Mutating an antibody against a Zobellviridae coil containing protein

The target, a coil containing protein from unclassified Zobellviridae, or possibly one domain of it: MATSKITMAHAQGISGYDANGVRFGVFHGQIVDLKKTPSGCNIILETGEKISMDMCFNRLGKILKDTRGQ

The starting antibody Fv, numbered sequentially along each chain: VH: EVQLVQSGGDLVQPGGSLRLSCAVSGFTFSSYSMTWVRQAPGRGLEWVSLITTASTTYYADSVKGRFTISRDNSKNTLYLQMNSLRVEDTAVYYCARRLRLFGSEGNGGYWGQGTLVTVSS VL: DIQMTQSPSALSASVGDRVTITCQASQDILTYLNWYQQKPGKAPKLLIYDASKLQTGVPSRFSGGGSGTDFTFTISSLQPEDIATYYCHQGLSAIETFGQGTKVELK

A model of the two together, with the target as the first chain:
Amino acid sequence: MATSKITMAHAQGISGYDANGVRFGVFHGQIVDLKKTPSGCNIILETGEKISMDMCFNRLGKILKDTRGQ
Amino acid sequence: EVQLVQSGGDLVQPGGSLRLSCAVSGFTFSSYSMTWVRQAPGRGLEWVSLITTASTTYYADSVKGRFTISRDNSKNTLYLQMNSLRVEDTAVYYCARRLRLFGSEGNGGYWGQGTLVTVSS
Amino acid sequence: DIQMTQSPSALSASVGDRVTITCQASQDILTYLNWYQQKPGKAPKLLIYDASKLQTGVPSRFSGGGSGTDFTFTISSLQPEDIATYYCHQGLSAIETFGQGTKVELK
Repeated sequence: MATSKITMAHAQGISGYDANGVRFGVFHGQIVDLKKTPSGCNIILETGEKISMDMCFNRLGKILKDTRGQ
Repeated sequence: EVQLVQSGGDLVQPGGSLRLSCAVSGFTFSSYSMTWVRQAPGRGLEWVSLITTASTTYYADSVKGRFTISRDNSKNTLYLQMNSLRVEDTAVYYCARRLRLFGSEGNGGYWGQGTLVTVSS
Repeated sequence: DIQMTQSPSALSASVGDRVTITCQASQDILTYLNWYQQKPGKAPKLLIYDASKLQTGVPSRFSGGGSGTDFTFTISSLQPEDIATYYCHQGLSAIETFGQGTKVELK
């Protein structure tokens, strides 16, 4: 069902798997937008690329904020 | 000291074109997204455009197709090319460094002084 | 686009009064809400970022709060130099938006 997850969260960035099971790693500075979607949320990168997550918007936002704000 | 020095404001006729410039110093320009914000006389602030560090661009619907934001990292300069100008584009235009999603400690909120663009017959 | 609704549009207050301004987002913006002060003829000045964090050099009488869709901005004791227009701003979306502004005048 849901396949996206965060496997590592650091002060500088996060890595994990997207909704399609594809591995990703991004620095916090590469993120330009976080958009809520019907199935979860999209992480929008500075290049315009999207990482599709089937994780709850508020949960992902909190993870991103907690790891950078330290 | 951070400075955003603006230039290029003018009086133009409807349908005309104008290019605004914003020269940046005091921070690593290539590492930050940049914005344009405008304010019509007696009105509130209106976001106009964003350019990312990878030069991906976003526009307000009111200017889409007419305005082009760009950057030259070798010159530390942000631009706004304005085409097909209308009377309602009359405003003070500000350049600004975008606040990151995760906030910058203590040194956010950098804006230029603004430049006036007047579009009238 | 995310709509930002500020209330009130204008207010009059006396020196020493507590002033409260509210801002409502049309969708959840977490804590990516900023407050700006603008005086005539000047660029906006950032006062509060990330909903509640005070920008360096800003007096402690200014504060902010809230998360999600409902946010507040407070001046605990209004000073003559606080006469300005105040804007809320959401910076979560790449398409950013400002509230319509609140003009604070001296009574």

All structures and binding effects here are predictions from modelled interfaces, not measurements.

What is light A94→R likely to do to binding?

Result: Likely diminish it greatly. In CDR-L3, light A94 rests against target D33 and hydrogen-bonds to it through its backbone. Arginine might seem a natural partner for aspartate, but the variant has no reliable modelled pose. The long side chain may not fit.

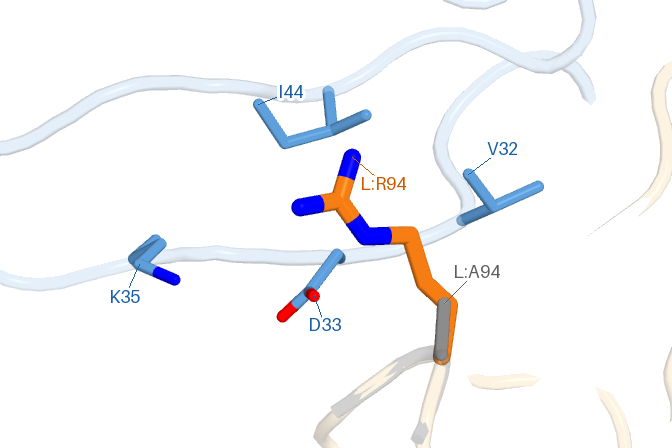
Light A94→R near target V32, D33, K35 and I44, with the old side chain gray, the new one orange and target residues blue. These views use one predicted model apiece and draw its polar contacts as dashes; some don't hold up in repeat predictions, and the text doesn't count them.

Will light L92→I let the binder engage the target more strongly?

Result: No, less strongly, by prediction. Both side chains at this CDR-L3 position only graze target V32, D33, L34 and F57, so the contacts do not explain the loss.

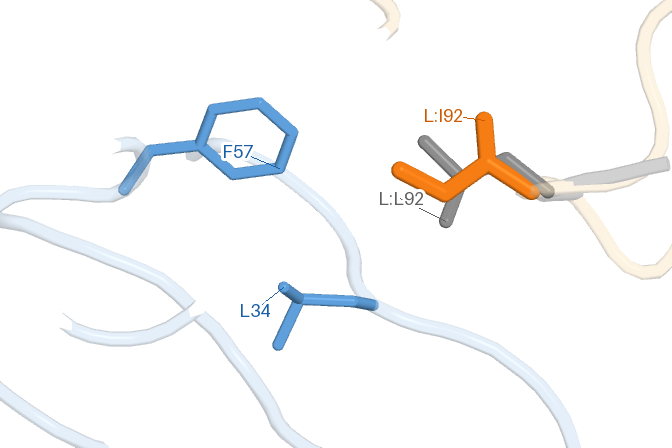
Light L92→I beside target L34 and F57.

How does heavy L50→F + heavy G103→A compare with the baseline, the best design so far?

Result: It probably underperforms by a wide margin. Heavy L50 in CDR-H2 brushes target V32, and heavy G103 in CDR-H3 brushes target R68. With both enlarged, no convincing pose emerges. Crowding is plausible, but neither mutation can be singled out.

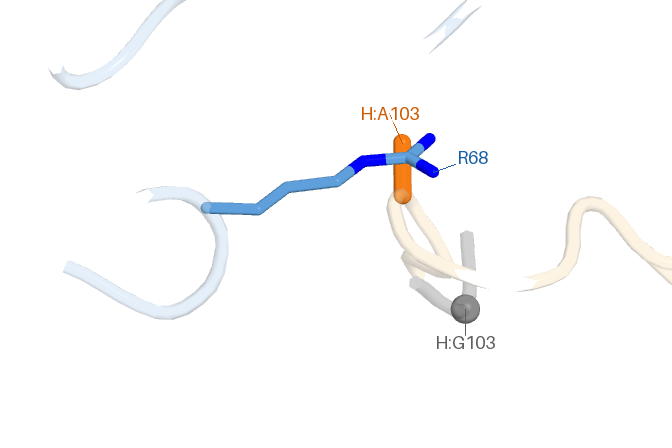
Heavy G103→A near target R68, laid onto the earlier pose.

Does light A94→V bring about stronger binding than the baseline's?

Result: Yes, stronger binding is predicted, and this becomes the baseline. Valine keeps the backbone hydrogen bond to target D33 and now packs against target V32. A compact hydrophobic side chain seems to suit a space that arginine does not.

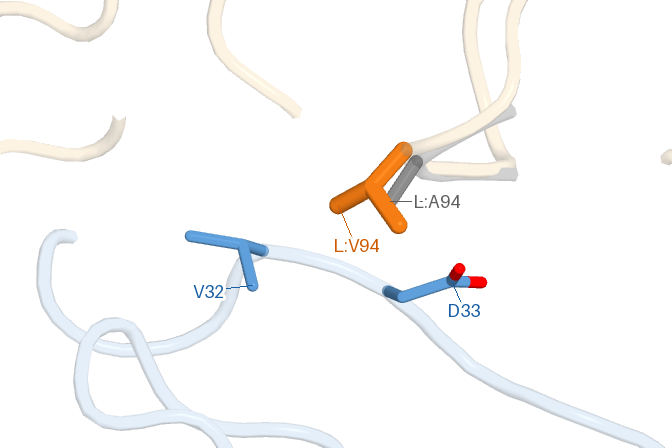
Light A94→V beside target V32 and D33.

What effect on binding is expected from heavy Y58→K?

Result: Likely a steep decline. Heavy Y58 in CDR-H2 makes only glancing contact with target I44 and G48, yet lysine leaves the complex without a dependable pose. Those faint contacts hardly account for so large a loss.

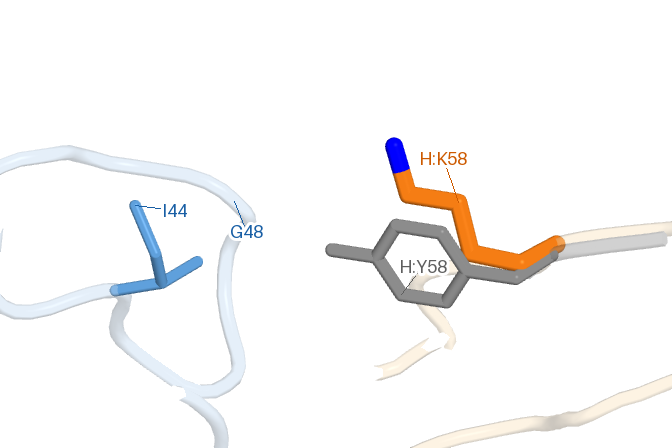
Heavy Y58→K near target I44 and G48, laid onto the earlier pose.

Will heavy F102→Y + light L30→F give the binder a firmer hold?

Result: No, a far weaker one is predicted. Heavy F102 in CDR-H3 lies against target H28, I31, L64 and R68, whereas tyrosine keeps H28, picks up G29 and loses the rest. In CDR-L1, light F30 retains leucine's contacts with target F57 and N58 and adds G61. The tyrosine hydroxyl may pull the ring away from hydrophobic partners, though either mutation could be responsible.

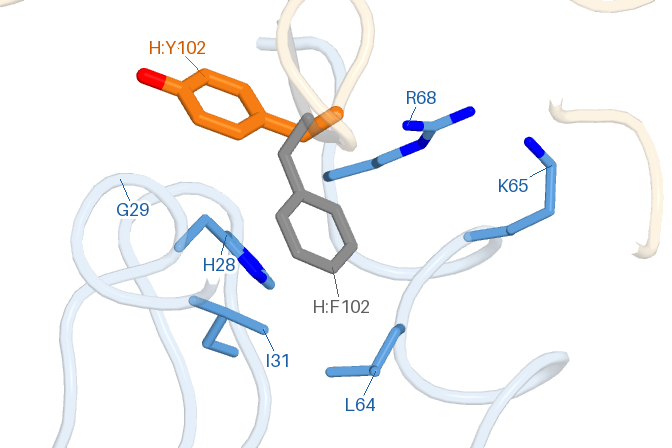
Heavy F102→Y among target H28, G29, I31, L64, K65 and R68.

How does heavy T52→K measure up against the baseline?

Result: It probably falls far short. Heavy T52 in CDR-H2 sits against target E46 and hydrogen-bonds to its backbone. Lysine offers a complementary charge, but no credible pose results. A short hydroxyl side chain may matter more here than charge.

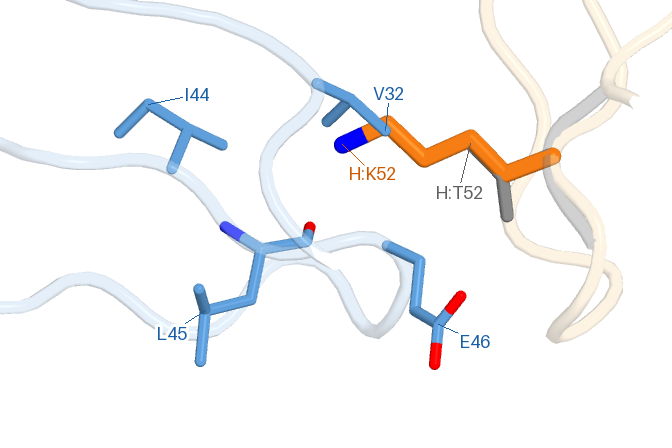
Heavy T52→K near target V32, I44, L45 and E46, laid onto the earlier pose.

Does light L92→W strengthen binding?

Result: No, predicted binding weakens sharply. Leucine's light contact with target V32, D33, L34 and F57 gives way to an uncertain pose. Since isoleucine also loses ground, this position appears sensitive to shape as well as size.

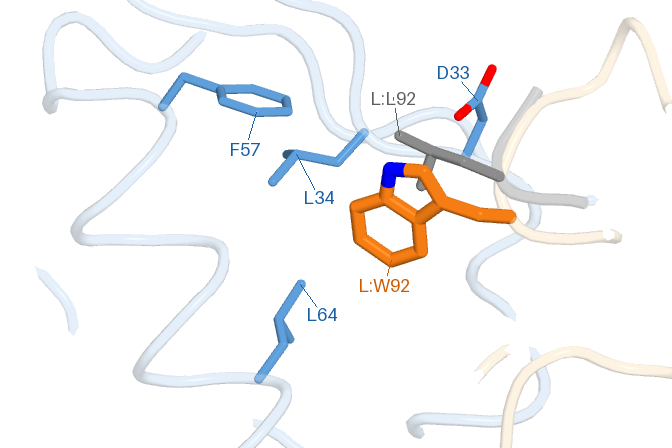
Light L92→W near target D33, L34, F57 and L64.

What is light S93→D likely to do to binding?

Result: Likely diminish it severely. Light S93 in CDR-L3 hydrogen-bonds to target K35, and the aspartate variant has no trustworthy pose. An acid could pair with K35, but repulsion from nearby target D33 may outweigh that.

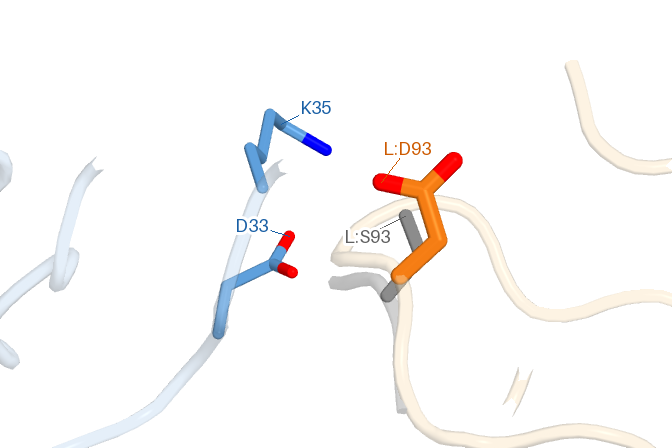
Light S93→D near target D33 and K35, laid onto the earlier pose.

Will heavy Y58→I let the binder engage more strongly?

Result: No, it is expected to engage much less strongly. As with lysine, replacing the tyrosine that skims target I44 and G48 leaves the pose unresolved. Neither a charged nor an aliphatic replacement serves, so the ring may support the binder's own structure.

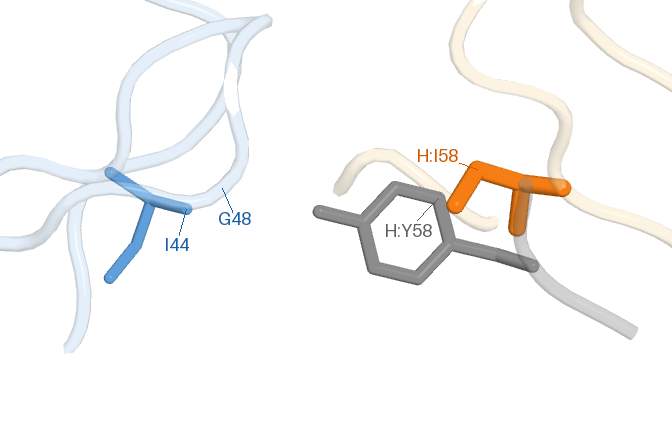
Heavy Y58→I near target I44 and G48.

How does light V94→Y compare with the baseline?

Result: It probably underperforms badly. Valine packs on target V32 while its backbone bonds to D33, but tyrosine yields no settled pose. Together with arginine, this suggests a firm size limit.

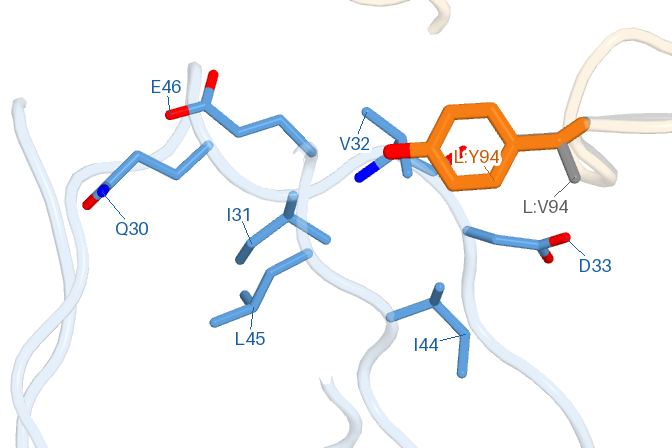
Light V94→Y near target Q30 to D33 and I44 to E46, laid onto the earlier pose.

Does light S93→H bring about stronger binding?

Result: Yes, the prediction is stronger binding, and the mutation joins light V94 in the baseline. Histidine trades serine's hydrogen bond with target K35 for one with D33, and packs against both residues. Its ring can donate a hydrogen bond and cover more surface without aspartate's negative charge, which may explain the gain.

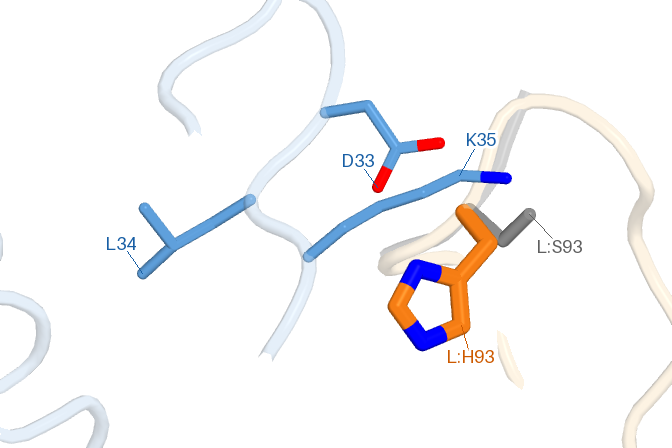
Light S93→H beside target D33, L34 and K35.

What is heavy T56→S likely to do to binding?

Result: Likely next to nothing, so the baseline keeps threonine. Both residues hydrogen-bond from CDR-H2 to the backbone of target E46 and T47. Their shared hydroxyl seems to do the work, with the methyl adding little.

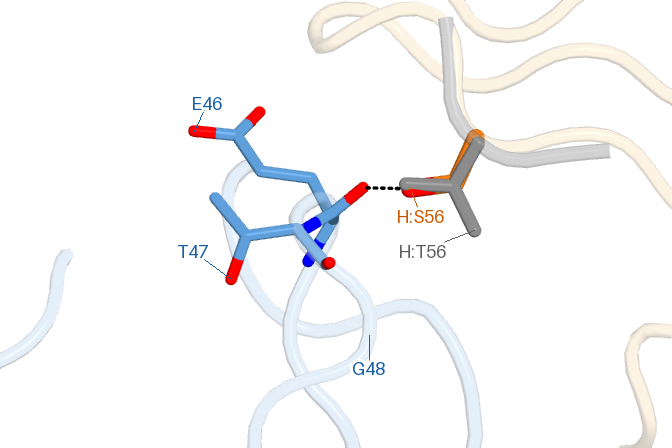
Heavy T56→S beside target E46, T47 and G48.

Will heavy G103→A + light Y32→P let the binder engage more strongly?

Result: Yes, far more strongly in the prediction, and both mutations are carried forward. Heavy A103 brushes target R68 and G69, as glycine does, and also Q70. In CDR-L1, light Y32 packs on target K65, whereas proline makes no lasting contact.

The surroundings shift too. Heavy R100 now packs on target R68 and light T31 on target K65, while light K53 comes close to that like-charged lysine. Heavy L101 leaves target D33, and heavy F102 leaves target H28 and I31. Alanine and proline both restrict the backbone and may reshape the loops, but neither is tested alone. The earlier loss with heavy L50→F evidently does not rule out heavy A103.

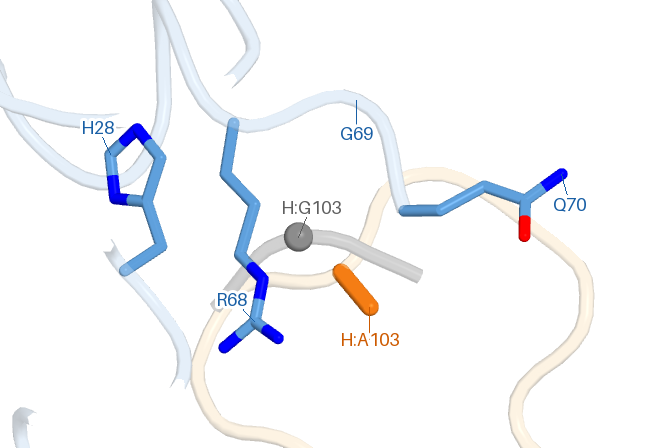
Heavy G103→A near target H28, R68, G69 and Q70.

How does heavy F102→L + light H93→V fare against the baseline?

Result: It probably does much worse, and no reliable pose is found. The pair removes both the heavy F102 ring, by now against target L64 and K65, and the light H93 ring that contacts target D33 and K35. Valine cannot supply histidine's side-chain hydrogen bond, but the blame cannot be divided.

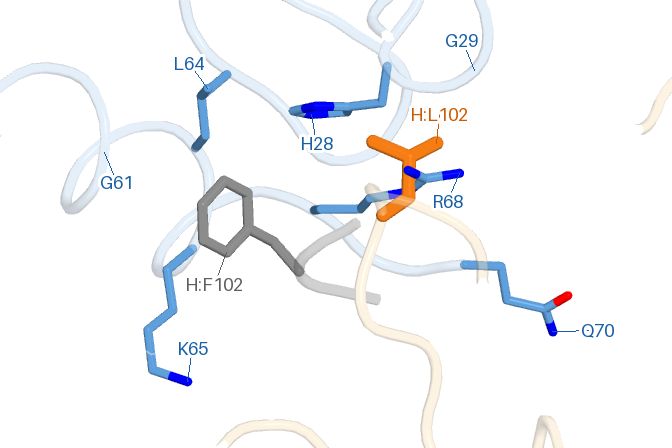
Heavy F102→L near target H28, G29, G61, L64, K65, R68 and Q70, laid onto the earlier pose.

Does heavy A54→H bring about stronger binding?

Result: No, predicted binding roughly matches the baseline, and alanine stays. Either residue at this CDR-H2 position rests on target E46 and T47. There seems to be room for a ring, but it finds no new partner.

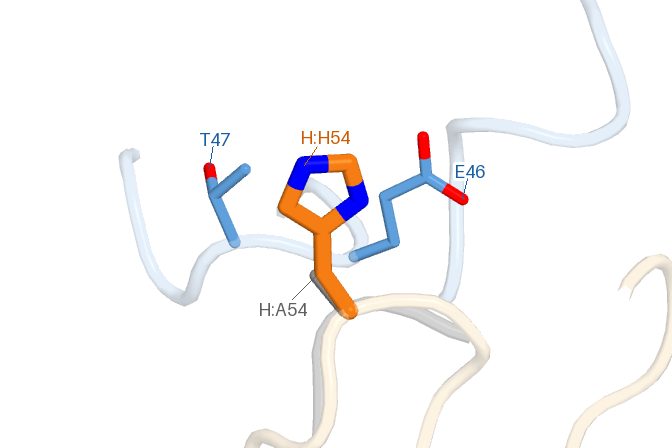
Heavy A54→H beside target E46 and T47.

The best design combines light A94→V + light S93→H + heavy G103→A + light Y32→P. Its interface is modelled with confidence, and it is predicted to bind far better than the start.

Its sequence: VH: EVQLVQSGGDLVQPGGSLRLSCAVSGFTFSSYSMTWVRQAPGRGLEWVSLITTASTTYYADSVKGRFTISRDNSKNTLYLQMNSLRVEDTAVYYCARRLRLFASEGNGGYWGQGTLVTVSS VL: DIQMTQSPSALSASVGDRVTITCQASQDILTPLNWYQQKPGKAPKLLIYDASKLQTGVPSRFSGGGSGTDFTFTISSLQPEDIATYYCHQGLHVIETFGQGTKVELK

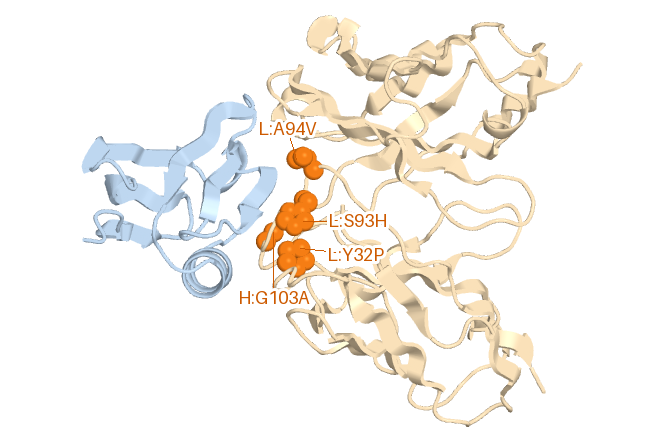
The final complex, with the target pale blue, the binder pale orange and side chains that differ from the start as orange spheres.

What does this target want from a binder?

Along the target strand from V32 to K35, the predictions favor a compact hydrophobic residue at light 94 and histidine at light 93, with heavy R98 bonding to the V32 backbone. At the target's E46 and T47 loop, they favor short hydroxyl side chains at heavy 52 and 56, while heavy T53 bonds to E46 and heavy 54 accepts alanine or histidine.

On the target's helical surface, light D28, L30 and L92 meet F57, heavy F102 covers L64 and K65, and light D50 forms a salt bridge with K65. Heavy R100, L101, S104 and E105 engage the target's R68 to Q70 tail. Heavy A103 and light P32 are favored as a pair, despite little direct contact.

The predictions argue against bulk at light 92 and 94, aspartate at light 93, lysine at heavy 52, and replacing light L92 or heavy Y58. Both pairs that replace heavy F102 also fare poorly. A nearby opposite charge is not reason enough to add a charged side chain, since shape and hydrogen bonding appear to count for more.